Researcher: The target is triosephosphate isomerase from Commensalibacter: MVKPIIIGNWKMNGLTQEADHIVSSLLAYAEKNKDLAPTVICPPFTQLYHIGKHLKNTPFELGAQDCHVAEKGAYTGNISAAMLNDIGVKYVILGHSERRSEYKESNALINQKATAAQNANILPVVCIGETKEERESGQYKEVLAEQLKGSLPEHFVGLVAYEPIWAIGTGVTATNEEIAEVILFIREKLVAQYGENGKKTLILYGGSVKPNNVKDIFATSELGGVLVGGVSLIPEDFLQLLTIAQDFT

The starting binder is a nanobody, numbered sequentially along its chain: EVQLLESGGGEVQPGGSLRLSCAASGFTSSDWDESWYRQAPGKQREWVSVISDDGSTKYAESVKGRFTISRDNAKNTLYLQMSSLRAEDTAVYYCTSFTLGNGGYRLQRLYWGQGTLVTVKP

Modelled complex:
């Protein structure tokens, strides 16, 4: 039985002192727990190099929260996948709902970013999710299918994170039945698009994930793990998630 | 350490054939998927073909019917047989090896070779 993967998305958080505290807690946990579930930490760009040095020779992996489509050049303020790879980043979150909504990132742009990430030896974590209105109108499966088709490269080696927008950061999560329905739908679409590789793609849930609900979420058929937001910034809660994942069989 | 080494590139006339090889070391390929990519001058790297751990294959539309991917697990070697070559096939060809998940307790991994140049002369 494969342990679920835990990806902690810090979002726009983590001044140096806070970052050091979280990382110190993770390192202490890893010294006492040798059979960790796969765990990725995604701090903001300003902390990647510093945290990456602390995570060296540990079981924790480093992720970024975005990358540009270009390898280099006159793109002031942007960070390329090549630059991320240079400092030890192995994962990148792409197409997060906050970027889709605030920056109007299209499926096509996210596809190009995922392609650039894979070309730079980085595994894209591509986010999809419907709005509350799309859910209530019954259009969510069509929306999700369009996001999958448009956002994923012709050959995809990354992960897909399902984050219903109405469940992100609100304390409200989808019911186990709603999660299971959508995860099976996503699996169906990945298999139709990629064949055998679509059967193996990890699918993550990224709604409001907490210690008190995560065991039931892990039990969802076809789910490979979770993408965690605010709880990833709270060492006590995040370590509880890791412990539950470690013990999940 | 996982290492991938491409070979078999060179110059060829239009309509000719080449076979590319990718020798792998540092892992056993029975549970891994493998792929070929190519990058033409001034263009983005593009996917060419994949062979899954169960032996199933898929091809980019631009190469279907002309290219064949295969793998020799005993030699830990990936092949790309290219035929009916065109000027548009001129590129550096890269092999990859990767896991997609369900790979036990390990995180997903993706590795790239250094590439081998194929030039189709006009």
């Amino acid at each position: 039985m494969v342990k679920p993967i835990i990806i902690g998305n810090w979002k726009m958080n983590g001044l140096t002192q806070e970052a050091d505290h979280i990382v110190s807690s993770l390192l202490a946990y890893a010294e006492k727990n040798k059979d960790l579930a796969p765990t990725v930490i995604c701090p903001p760009f300003t902390q990647l190099y510093h945290i990456g040095k602390h995570l060296k020779n540990t079981p924790f992996e480093l992720g970024a929260q975005d990358c540009h489509v270009a390898e280099k050049g006159a793109y002031t303020g942007n960070i390329s996948a090549a630059m991320l790879n240079d400092i030890g980043v192995k994962y990148v979150i792409l197409g997060h709902s906050e970027r889709r909504s605030e920056y109007k990132e299209s499926n096509a742009l996210i596809n190009q970013k995922a392609t650039a990430a894979q070309n730079a030896n980085i595994l894209p974590v591509v986010c999809i999710g419907e709005t509350k209105e799309e859910r209530e109108s019954g259009q969510y499966k069509e929306v999700l299918a369009e996001q999958l088709k448009g956002s994923l490269p012709e050959h995809f080696v990354g992960l897909v994170a399902y984050e219903p927008i109405w469940a992100i950061g609100t304390g409200v999560t989808a019911t186990n039945e709603e999660i299971a329905e959508v995860i099976l739908f996503i699996r169906e679409k990945l298999v139709a698009q990629y064949g055998e590789n679509g059967k193996k793609t990890l699918i993550l849930y990224g709604g409001s994930v907490k210690p008190n609900n995560v065991k039931d979420i892990f039990a969802t058929s076809e789910l490979g793990g979770v993408l965690v937001g605010g709880v990833s910034l709270i060492p006590e809660d995040f370590l509880q998630l890791l412990t539950i994942a470690q013990d999940f069989t | 350490e996982v290492q991938l080494l491409e070979s078999g590139g060179g110059e060829v006339q239009p309509g000719g054939s080449l076979r590319l090889s990718c020798a792998a070391s540092g892992f056993t390929s029975s549970d891994w998927d493998e792929s070929w990519y190519r990058q033409a001058p001034g263009k983005q790297r593009e996917w060419v073909s994949v062979i899954s751990d169960d032996g199933s294959t898929k091809y980019a539309e631009s190469v279907k019917g002309r290219f064949t991917i295969s793998r020799d697990n005993a030699k830990n070697t990936l092949y790309l047989q290219m035929s009916s070559l065109r000027a548009e096939d001129t590129a550096v060809y890269y092999c990859t090896s990767f896991t997609l998940g369900n790979g036990g307790y390990r995180l997903q991994r993706l590795y790239w070779g250094q590439g081998t140049l194929v030039t189709v002369k006009p």

Modeller: All structures and binding effects here are computed predictions, plausible but unmeasured.

Researcher: Consider L to W at position 107 and L to D at 110, in the binder's CDR3 loop. L107 touches target I5, P38 and E61; L110 touches target Q118, N121 and V157. Does this raise, lower or preserve predicted binding?

Modeller: Raises it, making this the baseline. The binder shifts. W107 takes over L110's patch, adds target L123 and hydrogen-bonds to I122's backbone, while D110 forms a salt bridge with target K90. Both the broad ring and the charge pair may help.

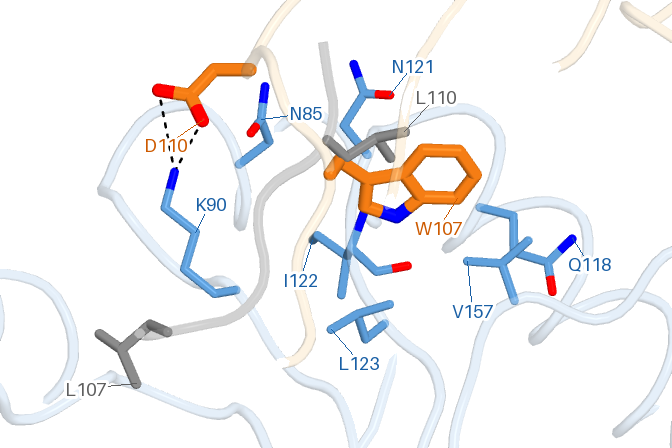
L to W at 107 and L to D at 110 near target K90, N121 and I122, with old side chains gray, new ones orange and target residues blue. The close-ups each come from a single predicted structure, whose polar contacts are dashed; the text follows the consensus of the predictions, so the two can differ.

Researcher: Judge S to R at 35, L to D at 100, Y to R at 105 and D to E at 110. The old residues contact target H155, V157/K200, Y91/L202 and N85/K90/N121, respectively. Does predicted binding drop?

Modeller: Yes, sharply, and no reliable pose emerges. Putting charges against nonpolar V157 and L202 may be costly.

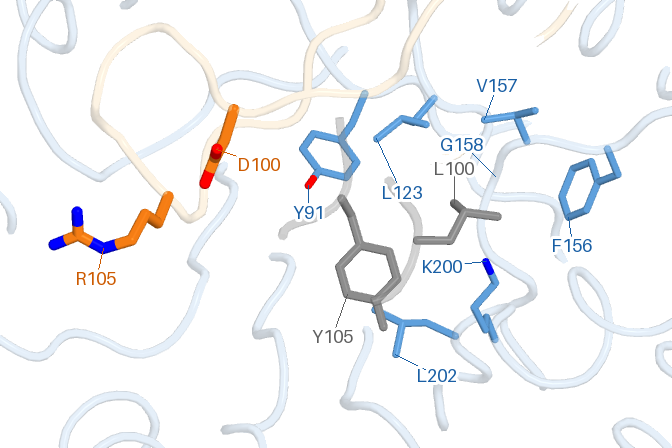
Y to R at 105 and L to D at 100, overlaid on the earlier pose near target Y91, V157 and L202.

Researcher: Binder S52 meets target E196 and N197, and D110 pairs with target K90. After S to D at 52 and D to L at 110, is modelled binding more or less avid?

Modeller: Far less, it seems, with no dependable placement. Aspartate may repel E196, and leucine cannot keep the salt bridge.

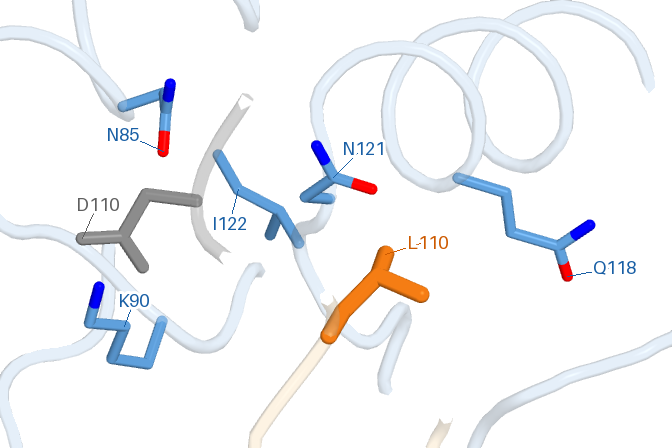
D to L at 110, overlaid on the earlier pose near target N85, K90 and N121.

Researcher: Consider D to S at 33 and K to I at 58. D33 pairs with target K200, and K58 rests on target Y194. Is binding raised, lowered or preserved?

Modeller: Greatly lowered in the prediction, with the pose unresolved. Losing the K200 salt bridge could explain it, as could a branched side chain fitting poorly against Y194.

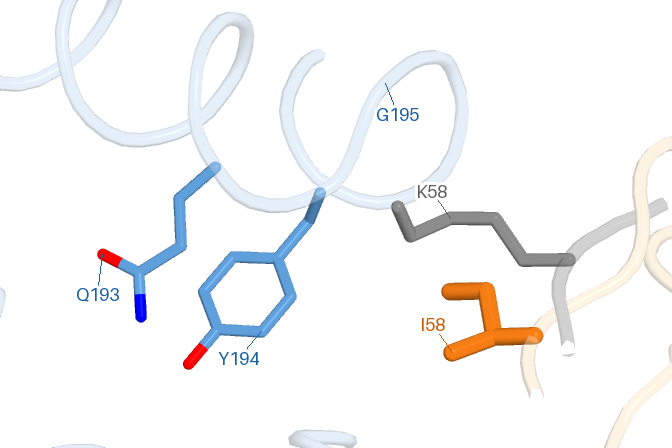
K to I at 58 near target Q193 and Y194.

Researcher: Judge L to Q at 100 and Y to S at 111. L100 lies against target V157 and K200; Y111 grazes target N85, D86 and N121. Does predicted binding drop?

Modeller: Yes, it drops. Q100 keeps K200 but loses V157, and S111 only brushes N121. A polar amide probably suits valine less than leucine does.

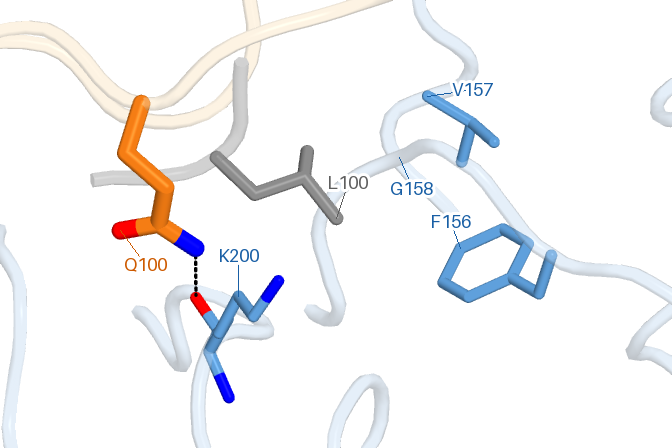
L to Q at 100 near target V157 and K200.

Researcher: After L to T at 100 and Y to T at 111, replacing those same residues, is modelled binding more or less avid?

Modeller: Less, it seems. T100 also loses target V157, and T111 makes little contact. Leucine's nonpolar reach may matter, though both designs also remove Y111.

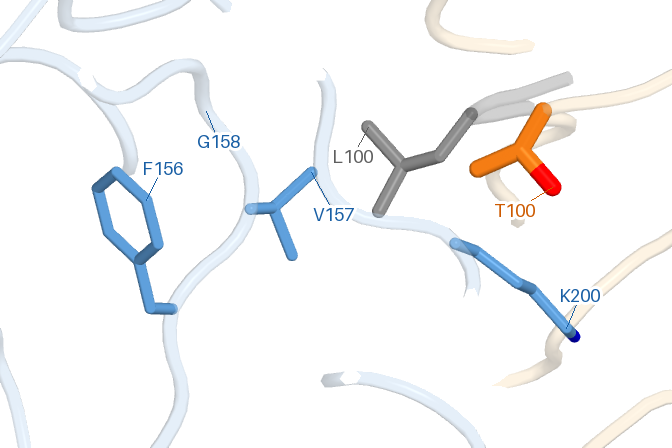
L to T at 100 near target V157 and K200.

Researcher: Consider S to N at 52 and W to V at 107. S52 hydrogen-bonds to target N197, and W107 covers the target patch around I122. Does predicted binding rise, fall or hold?

Modeller: It falls steeply, leaving no trustworthy pose. Valine is probably too small to replace the ring, although the edits are not separated.

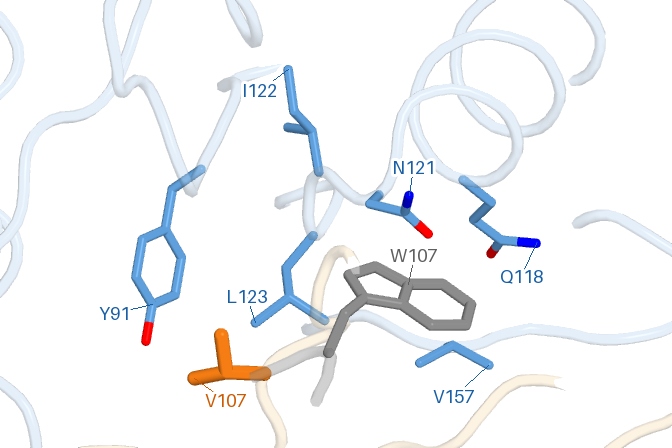
W to V at 107, overlaid on the earlier pose near target I122, L123 and V157.

Researcher: Judge K to R at 58 and R to S at 109. K58 touches target Y194, while R109 skims target N121. Does predicted binding drop?

Modeller: No, it climbs, and both edits join the baseline. In a shifted pose, R58 keeps Y194 and hydrogen-bonds to target H155, N197 and the E154 backbone, while S109 settles against N121. Arginine's several hydrogen-bond donors plausibly suit this polar patch, though S109 may contribute.

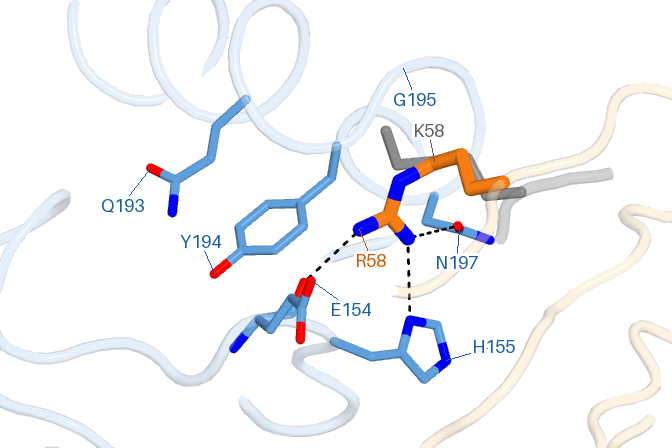
K to R at 58 near target E154, H155, Y194 and N197.

Researcher: Binder R58 holds that network, D53 pairs with target K200, and S56 and G103 graze target E196 and V2, respectively. After D to E at 53, S to K at 56, R to K at 58 and G to E at 103, is modelled binding more or less avid?

Modeller: Much less, apparently, and the binder's position is uncertain. Losing arginine's hydrogen bonds may contribute, but earlier baselines tolerate lysine, so the other edits probably matter too.

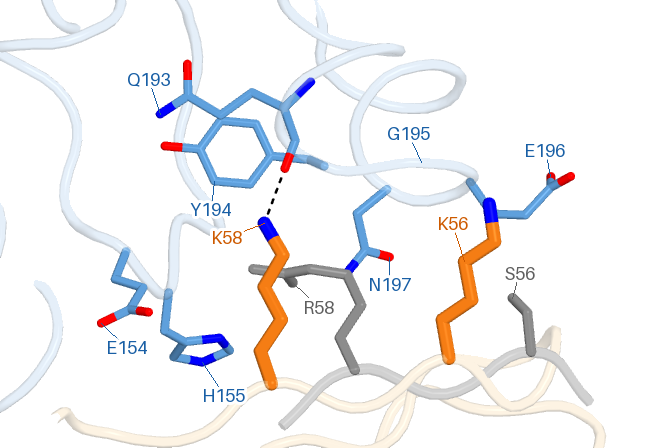
R to K at 58 and S to K at 56 near target H155, Y194 and E196.

Researcher: Consider L to Q at 100 and R to W at 106. L100 now touches target K200; R106 touches target V157 and bonds backbone to backbone with K200. Is predicted binding raised, lowered or preserved?

Modeller: Lowered greatly. The binder moves, Q100 has no stable contact, and W106 lies against target L123. Binder D33 and Y105 also stop packing against K200, suggesting a loosened hold there.

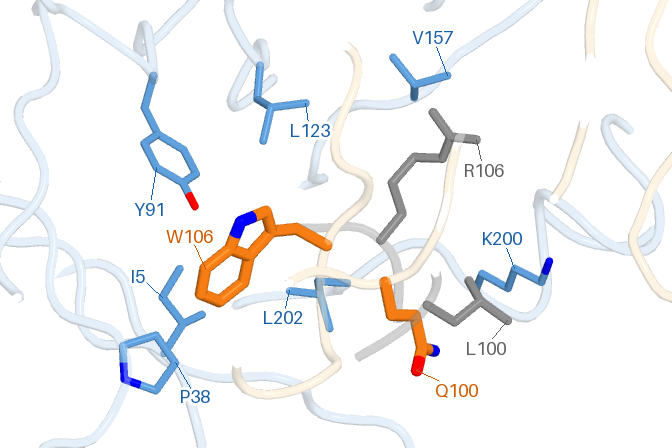
R to W at 106 and L to Q at 100 near target L123, V157 and K200.

Researcher: Judge S to L at 35, D to W at 53, S to R at 56 and Y to W at 59. D53 pairs with target K200; the others lightly touch target H155, E196 and E154, respectively. Does predicted binding drop?

Modeller: Yes, heavily, with no credible pose. A lost salt bridge and added bulk are both possible causes.

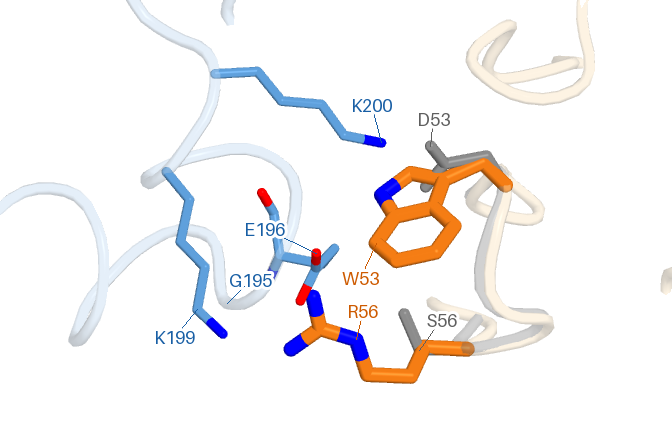
D to W at 53 and S to R at 56, overlaid on the earlier pose near target E196 and K200.

Researcher: Binder S35 and G103 make only glancing contact, S52 bonds to target N197, and N102 to target K3's backbone. After S to Y at 35, S to F at 52, N to V at 102 and G to V at 103, is modelled binding more or less avid?

Modeller: Far less, it seems, without a clear placement. The rings may crowd the interface, and valine may restrict a loop that needs glycine's flexibility.

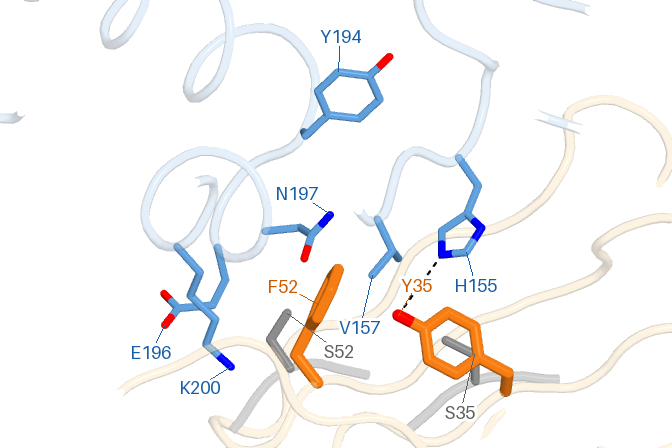
S to F at 52 and S to Y at 35 near target H155, E196 and N197.

Researcher: Consider S to N at 52, N to L at 102, Q to P at 108 and D to L at 110. S52 and N102 make those same bonds, Q108 skims target L123, and D110 has a backbone hydrogen bond with target N121. Does predicted binding rise, fall or hold?

Modeller: It rises, giving a new baseline in a shifted pose. N52 keeps target E196 and N197. L102 bonds backbone to backbone with target K200 and joins P108 against target L202, while L110 covers target Q118 and V157. Added nonpolar packing is a likely reason, though no edit earns sole credit. N52 and L110 each appear in a losing design earlier, so context seems to matter.

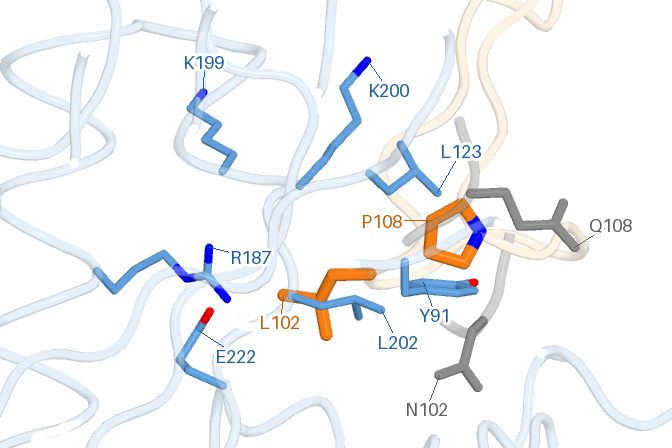
N to L at 102 and Q to P at 108 near target K200 and L202, with the old binder overlaid on the new pose.

Researcher: Judge Y to D at 105 and W to R at 107. Y105 now touches target M1, and W107 target P38 and E61. Does predicted binding drop?

Modeller: Yes, it drops. D105 finds no lasting partner, while R107 forms a salt bridge with E61 and bonds to target P59's backbone. These apparently cannot offset the lost aromatic contacts and reduced packing on target H155 and V157.

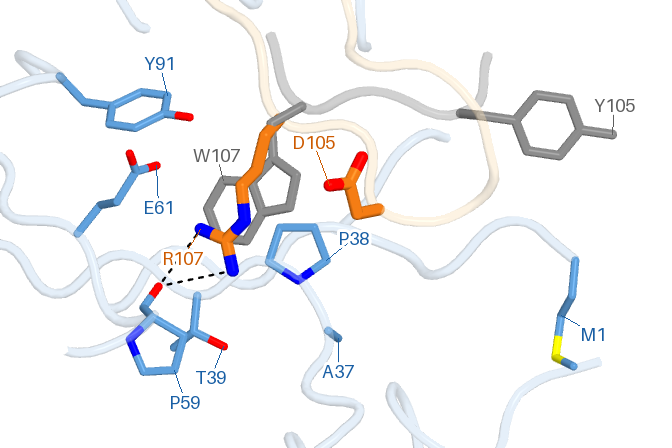
W to R at 107 and Y to D at 105 near target M1, P38, P59 and E61.

Researcher: Which design is best overall?

Modeller: The one carrying N52, R58, L102, W107, P108 and S109, with L110 restored. It has a confidently modelled interface and is predicted to bind far better than the start: EVQLLESGGGEVQPGGSLRLSCAASGFTSSDWDESWYRQAPGKQREWVSVINDDGSTRYAESVKGRFTISRDNAKNTLYLQMSSLRAEDTAVYYCTSFTLGLGGYRWPSLYWGQGTLVTVKP

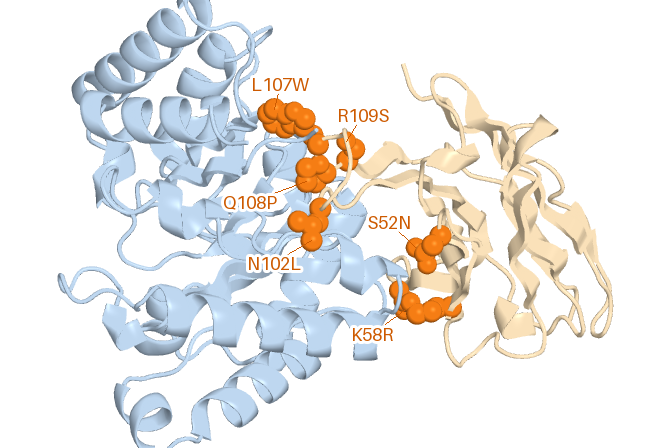
The final complex, with the target pale blue, the binder pale orange and side chains that differ from the start as orange spheres.

Researcher: What does this target want from a binder?

Modeller: The predictions favor polar anchors beside nonpolar packing. On the binder, that means aspartates at 33 and 53 for target K200, a compact hydrogen-bonding residue at 52 for N197, and arginine at 58 for E154, H155 and Y194. Binder Y37, W47, V50 and F98 surround target H155. Leucines at 100 and 110 cover target V157, binder L102 and P108 cover L202, and aromatics at 105 and 107 meet M1 and P38.

Because the edits come in groups, individual preferences remain inferences. The predictions favor avoiding polar replacements at 100, small or charged ones at 107, bulk at 35, and loss of the aspartates facing target K200.